User: How can a nanobody grip a surface where small nonpolar side chains sit among amides and acids? The site spans a helix and a neighbouring strand of a STAS domain-containing protein from Actinomycetota.

Target: MTSPVRACTSEPNGLDVAVQEDIVVLTLRGHLDAAVGDAVAAATEQAVTQQARRLDIDLREVSSFTVEGAAALRTCRSRAAGLREGLHYRTGRGPGRNALLAAYPPAAPEG

Starting nanobody: QVQLQESGGGLVQPGGSLRLSCAASGTISRSGLMGWYRQAPGKERELVASILSNGSPSYAESVEGRFTISRDNVKNTLYLQMNSLKPEDTAMYYCRDFNRNSWGQGTQVTVSS

This is the structural model for those sequences.
């Protein structure tokens, strides 16, 4: 039971999930590994199930990632393709951008 | 930081019902996603149900229509109501707070005639 102040007691490798005007917003922080990837996949399934208008994934606070964590981003795109506005990433210039690039290698067919 | 403790498991006959509880040691109102996983012997842990902070649930196909996930942010407790239980539902059930990447110790559910 903490105040709704932004400070948190945990060291997050983490996923924050919010719903804003029928948009599901996923904010990833810290190390994006398989466990966080599983959480992102679960949240994506939630967005699909409740027929969200759009899924937003904010990677700007990702500090590092594993191949397994980055692969979850590929799965999210496939699952969210049917949403009216699809999936939108916010990557910034740090490791979150690199995780997305690892999920979608440049030489691969568009998928 | 947040500790989770499951309860409510047990032995039940096919077709029976159980209600699992997951008590959190701190507030879950800021936990945007919580869920239940299960692991049967010799199998990988699988997601059974999840619930967003706004109360919206999602279910694995194998339990859709039989299980109901809910959360009580006042009591800081996550629930799984399991109806029409089948032997295939036999597993250790784990509670997870995805935002904190926290897991409980598990509670055993055994469905056997």

Model: It has to cover the nonpolar patches while giving any buried polar group a hydrogen-bond partner. The structures and binding effects here, however plausible, are computed rather than measured. Numbering runs sequentially along each chain, not by an antibody scheme.

User: With the starting design as the reference, is the predicted effect of N101L on affinity enhancing, neutral or detrimental?

Model: Neutral, so the reference stays. In CDR3, N101 grazes target N13 and A35, whereas leucine packs against V36. The pose shifts, costing binder L33 its contact with A42, and binder S50 and S56 a hydrogen bond each. Gains and losses may cancel.

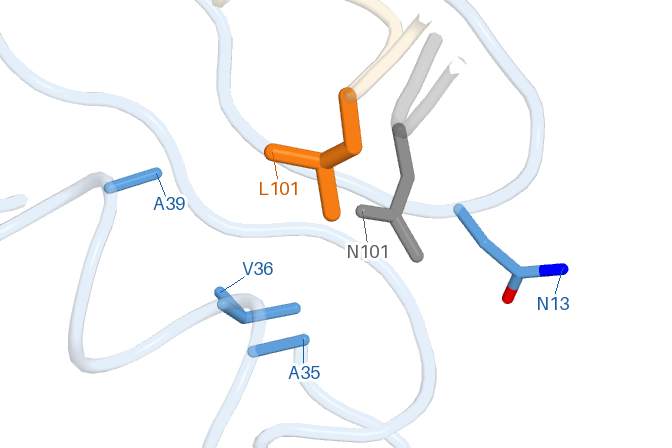
N101L near target N13, A35 and V36, with the old side chain gray, the new one orange and target residues blue. Throughout, dashed lines are the polar contacts of just the one model drawn; the text follows the consensus of the predictions, so the two can differ.

User: Is R96S predicted to be a stronger or weaker binder than the reference?

Model: Much weaker, with no reliable pose. R96 in CDR3 only brushes target A35, D38 and A39, but its positive charge may complement D38 in a way serine cannot.

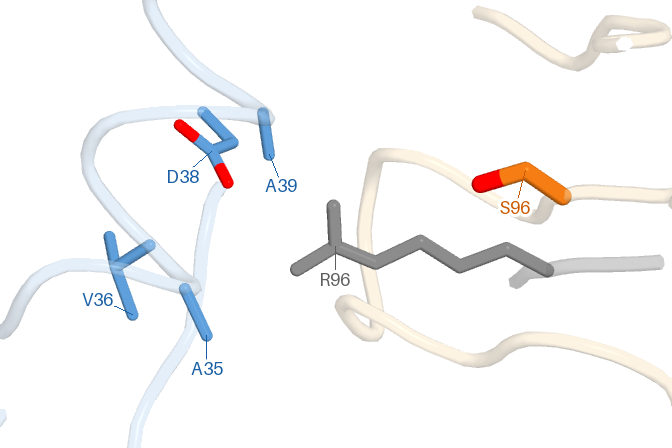
R96S beside target A35, D38 and A39.

User: Would the nanobody be expected to bind better or worse after F98H?

Model: Far worse. F98 in CDR3 rests on target A39 and A42, and the variant has no well-defined placement. Those methyl groups probably make poor neighbours for histidine's polar ring.

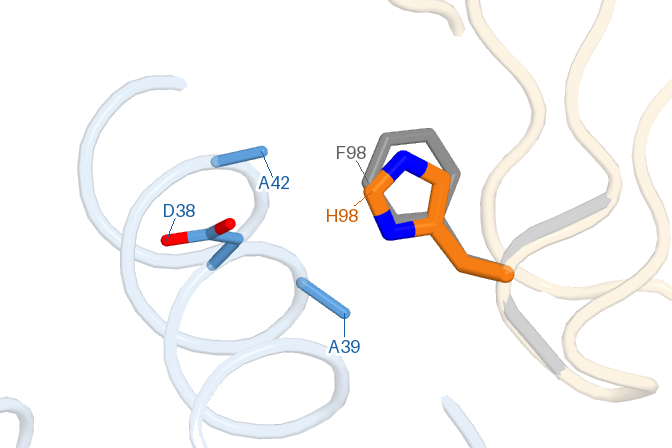
F98H overlaid on the reference pose, near target A39 and A42.

User: Judge L33T: does predicted binding drop?

Model: Yes, sharply. L33 in CDR1 covers target A42 and A43, while the threonine variant finds no convincing fit. A shorter, more polar side chain likely covers this patch poorly.

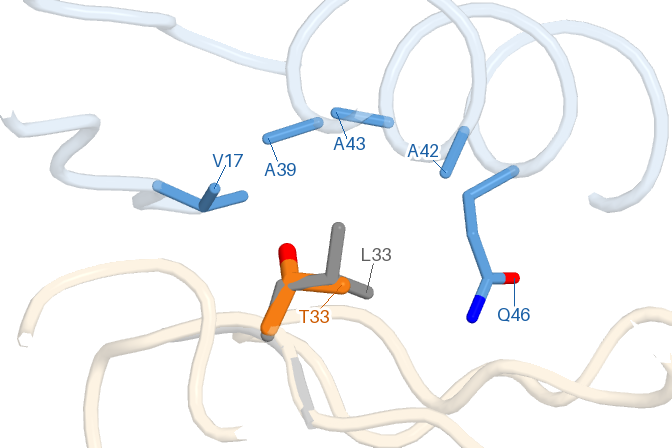
L33T overlaid on the reference pose, near target A42 and A43.

User: How would you classify the predicted effect of S56D?

Model: Strongly detrimental. S56 in CDR2 makes a backbone hydrogen bond with target Q46, and both packs against and hydrogen-bonds to Q50. With aspartate the pose is uncertain, perhaps because a charge is costly to shield from water here.

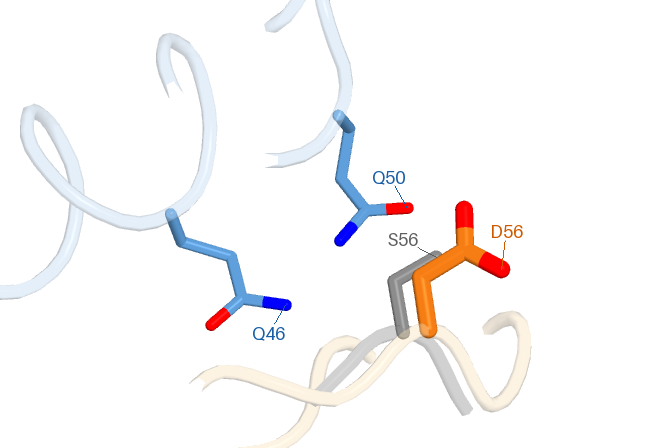
S56D beside target Q46 and Q50.

User: Is N54W stronger or weaker in the predictions?

Model: Weaker by a wide margin. N54 in CDR2 hardly reaches target V19, and tryptophan yields no dependable complex. So faint a contact doesn't explain the loss, though the bulky ring may disturb the loop.

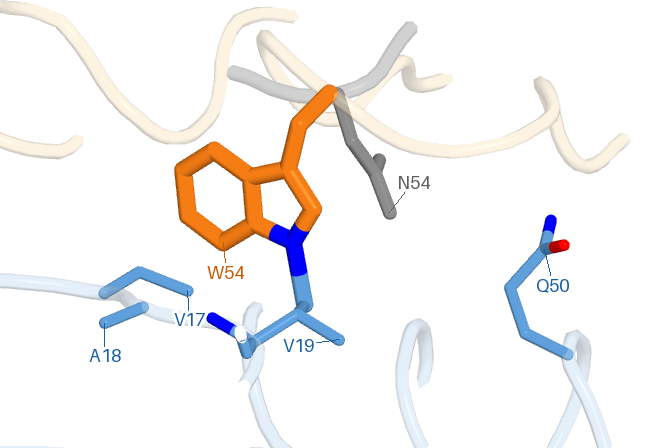
N54W near target V17 and V19.

User: Should S56T bind better or worse?

Model: Neither: it is predicted to be similar, and the reference is unchanged. Threonine keeps the backbone bond with target Q46 and the packing on Q50. The hydrogen bond to Q50 goes, as does binder S50's backbone bond with Q46. Being small and neutral seems to matter more here than bonding to Q50.

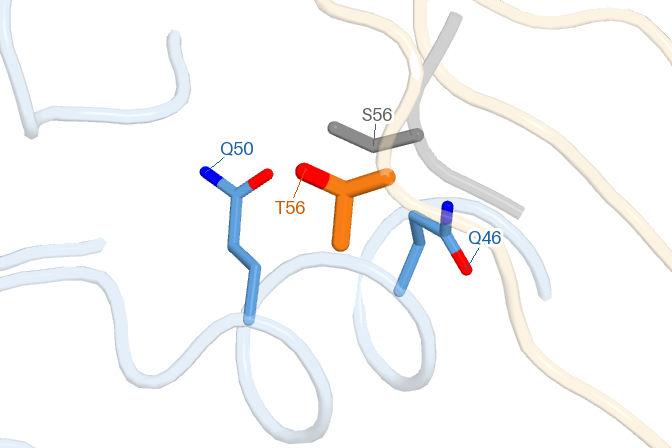
S56T beside target Q46 and Q50.

User: Does modelled binding drop with L33H?

Model: Yes, steeply. Leucine's packing on target A42 and A43 gives way to an unresolved pose. Histidine presumably suits the alanines in neither shape nor polarity.

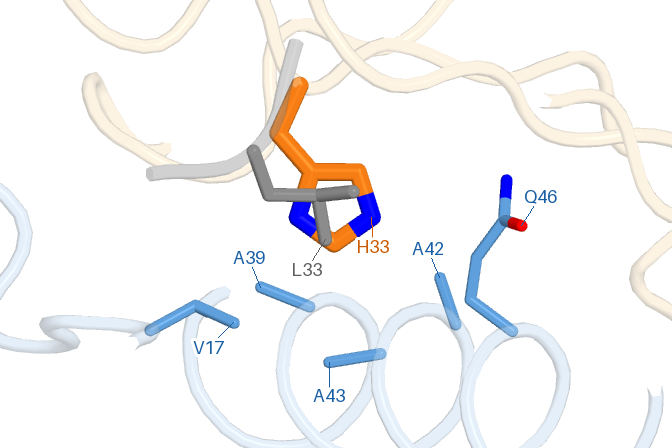
L33H facing target A42 and A43.

User: Is N101E computed to be enhancing, neutral or detrimental?

Model: Severely detrimental, with no credible pose. N101 has only glancing contact with target N13 and A35, and leucine is tolerated, so charge is the suspect. The site already carries acidic D16 and D38.

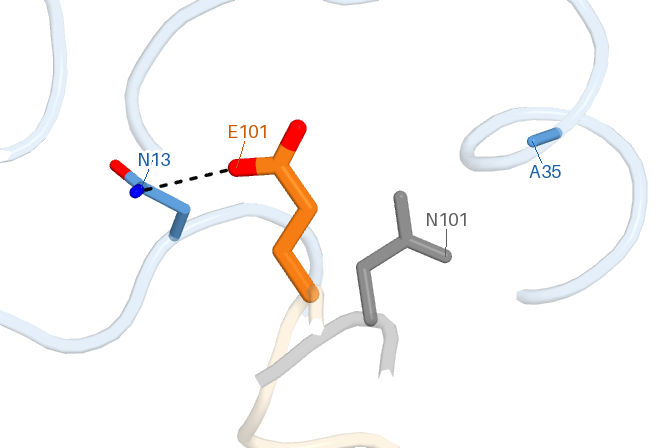
N101E near target N13 and A35.

User: Does G32R give a stronger or weaker predicted binder?

Model: A much weaker one. G32 in CDR1 lies just within reach of target V17, and the arginine variant cannot be placed with confidence. Its long, charged side chain may not fit against the strand.

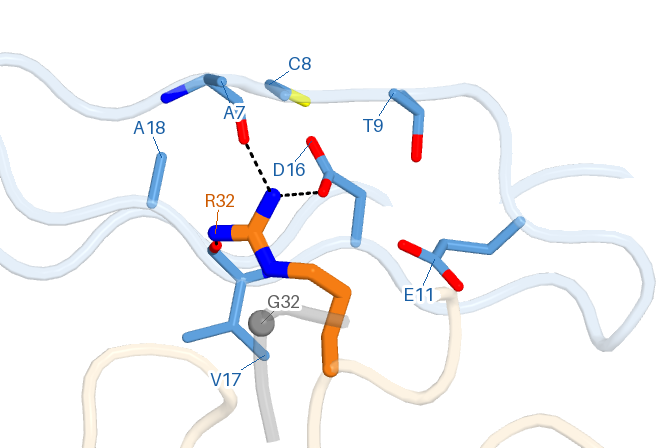
G32R near target D16, V17 and A18.

User: Is binding expected to be better or worse after F98L?

Model: Better, and this variant becomes the reference. Leucine keeps phenylalanine's packing on target A39 but loses A42, and binder S56 loses its hydrogen bond to Q50. The contacts don't explain the gain, though a smaller, still nonpolar side chain may sit more comfortably on the helix.

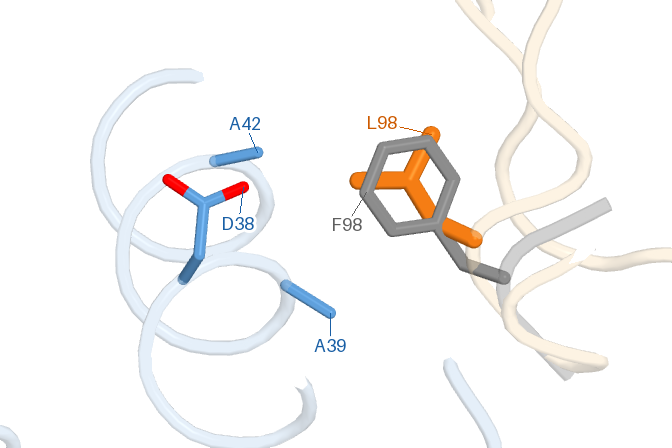
F98L beside target A39 and A42.

User: Judge L33W on that background: does predicted binding fall?

Model: Yes, heavily. In this reference, L33 nestles among target V17, A42, A43 and Q46, bridging strand and helix. Tryptophan leaves the pose in doubt and is probably too large for that space.

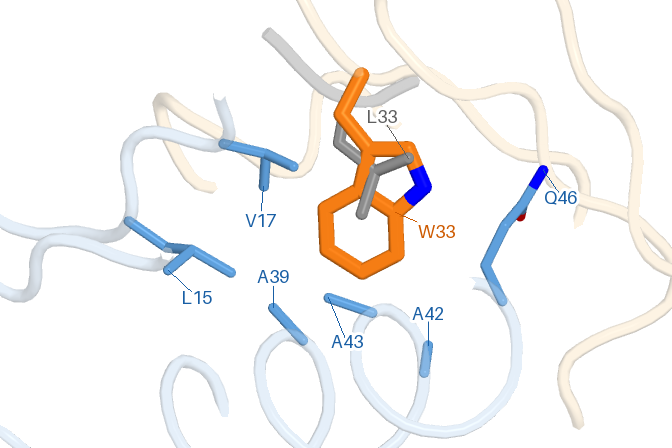
L33W among target V17, A42, A43 and Q46.

User: How do the predictions classify S50Q?

Model: As highly detrimental. S50 in CDR2 holds target Q46 through two hydrogen bonds, one involving backbone. Glutamine gives no trustworthy arrangement. It can form hydrogen bonds too, but likely overshoots a partner this close.

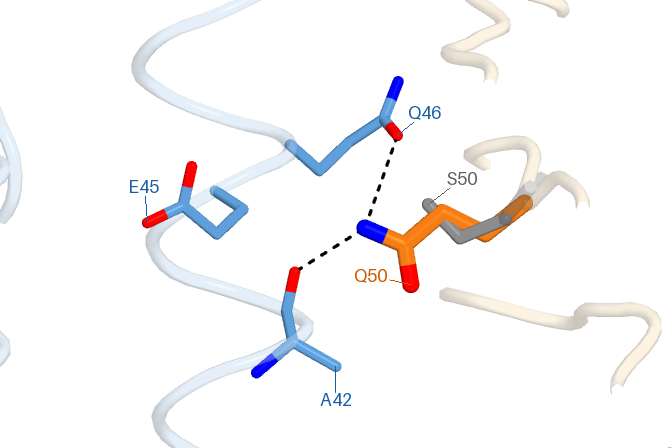
S50Q near target E45 and Q46.

User: Is N99T expected to be stronger or weaker than the reference?

Model: Stronger, so it joins F98L in the reference. N99 in CDR3 hydrogen-bonds to target L15 and D16 in the starting design, but after F98L it merely skims N13 through V17. Threonine only brushes G14 and L15, so no new contact accounts for the gain. Its branched side chain may favor an extended backbone beside the strand.

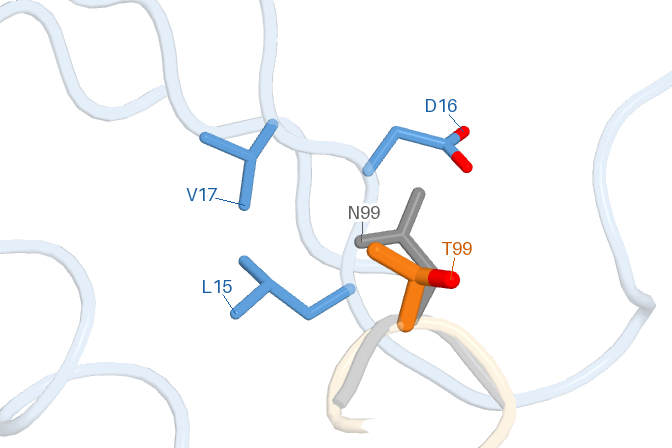
N99T alongside target L15, D16 and V17.

User: Would L52R make modelled binding better or worse?

Model: Much worse. L52 in CDR2 leans on target Q46, and no clear pose emerges with arginine. Placing a long, charged group near the target's valines is plausibly the problem.

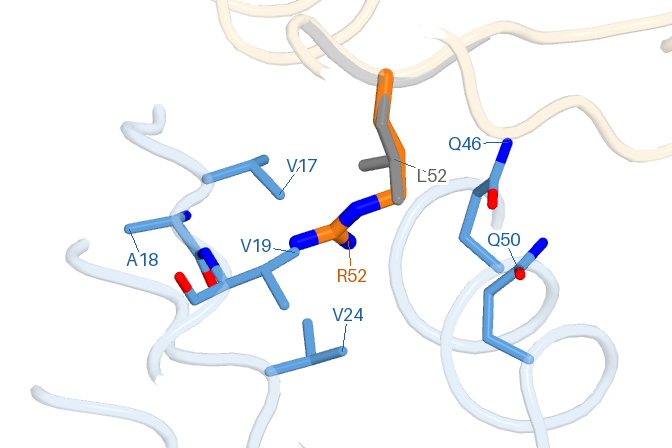
L52R overlaid on the reference pose, near target V17, V19 and Q46.

User: Does computed binding drop with L33I?

Model: Yes, markedly. Isoleucine retains packing on target V17, A42 and A43 but loses Q46, even as binder T99 gains a backbone-to-backbone bond with target L15. The two isomers differ in where they branch, which suggests that shape matters here beyond size and hydrophobicity.

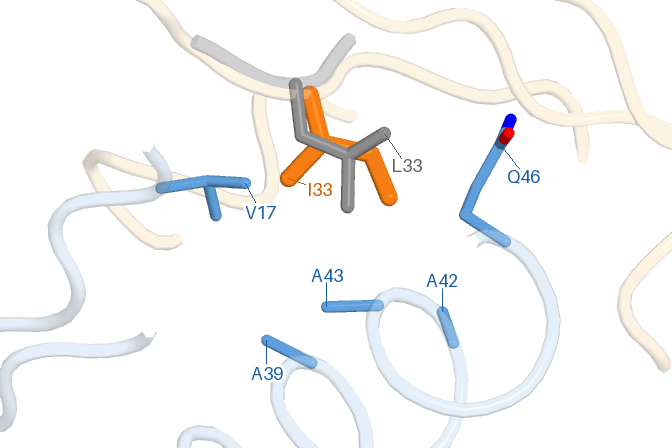
L33I among target V17, A42, A43 and Q46.

User: Classify G32T: is it predicted to be enhancing, neutral or detrimental?

Model: Enhancing, and it is carried into the reference. Where glycine scarcely meets target V17, threonine packs against it and hydrogen-bonds to its backbone. Binder L52 also gains contact with V17, and T99 forms two hydrogen bonds to the target's L15 backbone. Unlike arginine, a compact side chain with a methyl and a hydroxyl seems to match both features of the strand.

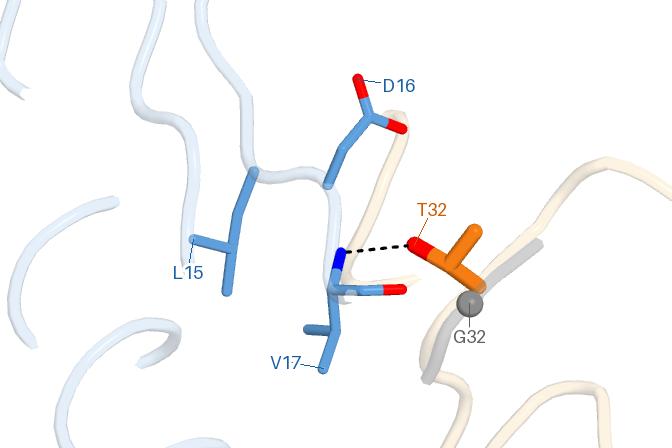
G32T alongside target L15, D16 and V17.

User: Is the reversion T99N predicted to be stronger or weaker than this reference?

Model: Far weaker. Asparagine keeps a hydrogen bond to the target's L15 backbone but loses threonine's backbone-to-backbone bond. That fits the idea that threonine helps align the loop with the strand.

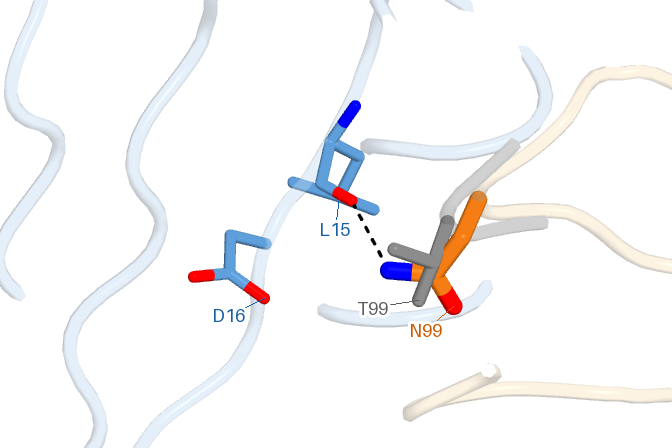
T99N beside target L15 and D16.

User: Should the nanobody bind better or worse after L33F?

Model: Far worse, by prediction. Phenylalanine touches the same target residues as leucine, V17, A42, A43 and Q46, but binder S50 loses its backbone bond with Q46. The rigid ring may nudge that neighbouring interaction out of line.

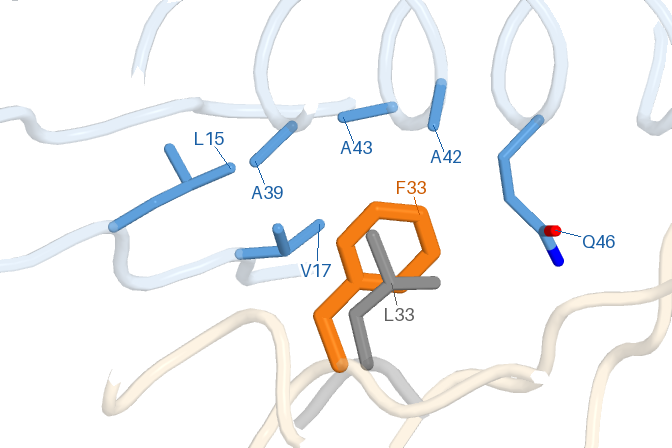
L33F among target V17, A42, A43 and Q46.

User: Which design comes out best overall?

Model: G32T/F98L/N99T, which is predicted to bind far better than the start and has a confidently modelled interface.

Its sequence: QVQLQESGGGLVQPGGSLRLSCAASGTISRSTLMGWYRQAPGKERELVASILSNGSPSYAESVEGRFTISRDNVKNTLYLQMNSLKPEDTAMYYCRDLTRNSWGQGTQVTVSS

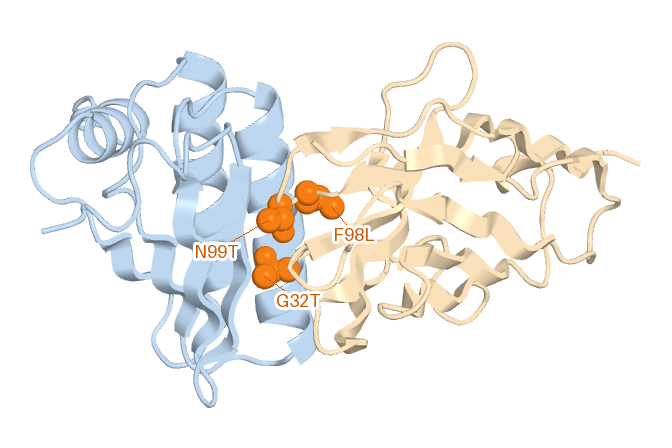
The final complex, with the target pale blue, the binder pale orange and the side chains that differ from the start as orange spheres.

User: What does this target want from a binder?

Model: The predictions favor a close fit to both strand and helix. Along the strand, they favor threonines at binder positions 32 and 99, bonding to the backbone of target V17 and L15. For nonpolar packing they favor leucines: L33 between strand and helix, L52 on target V17 and Q46, and L98 on A39.

Small hydroxyl residues suit the helix's polar stretch, with binder S50 and S56 bonding to target Q46, and S58 to T49. Binder R96 forms a salt bridge with target D38 and bonds to the A35 backbone. From the framework, Y37 bonds to D38 and L47 packs on A42, though neither they nor S58 are tested by mutation.

The predictions disfavor every replacement tried for binder L33, along with removing R96, lengthening S50 or restoring N99. They also argue against acids at 56 and 101, arginine at 32 and 52, tryptophan at 54 and histidine at 98.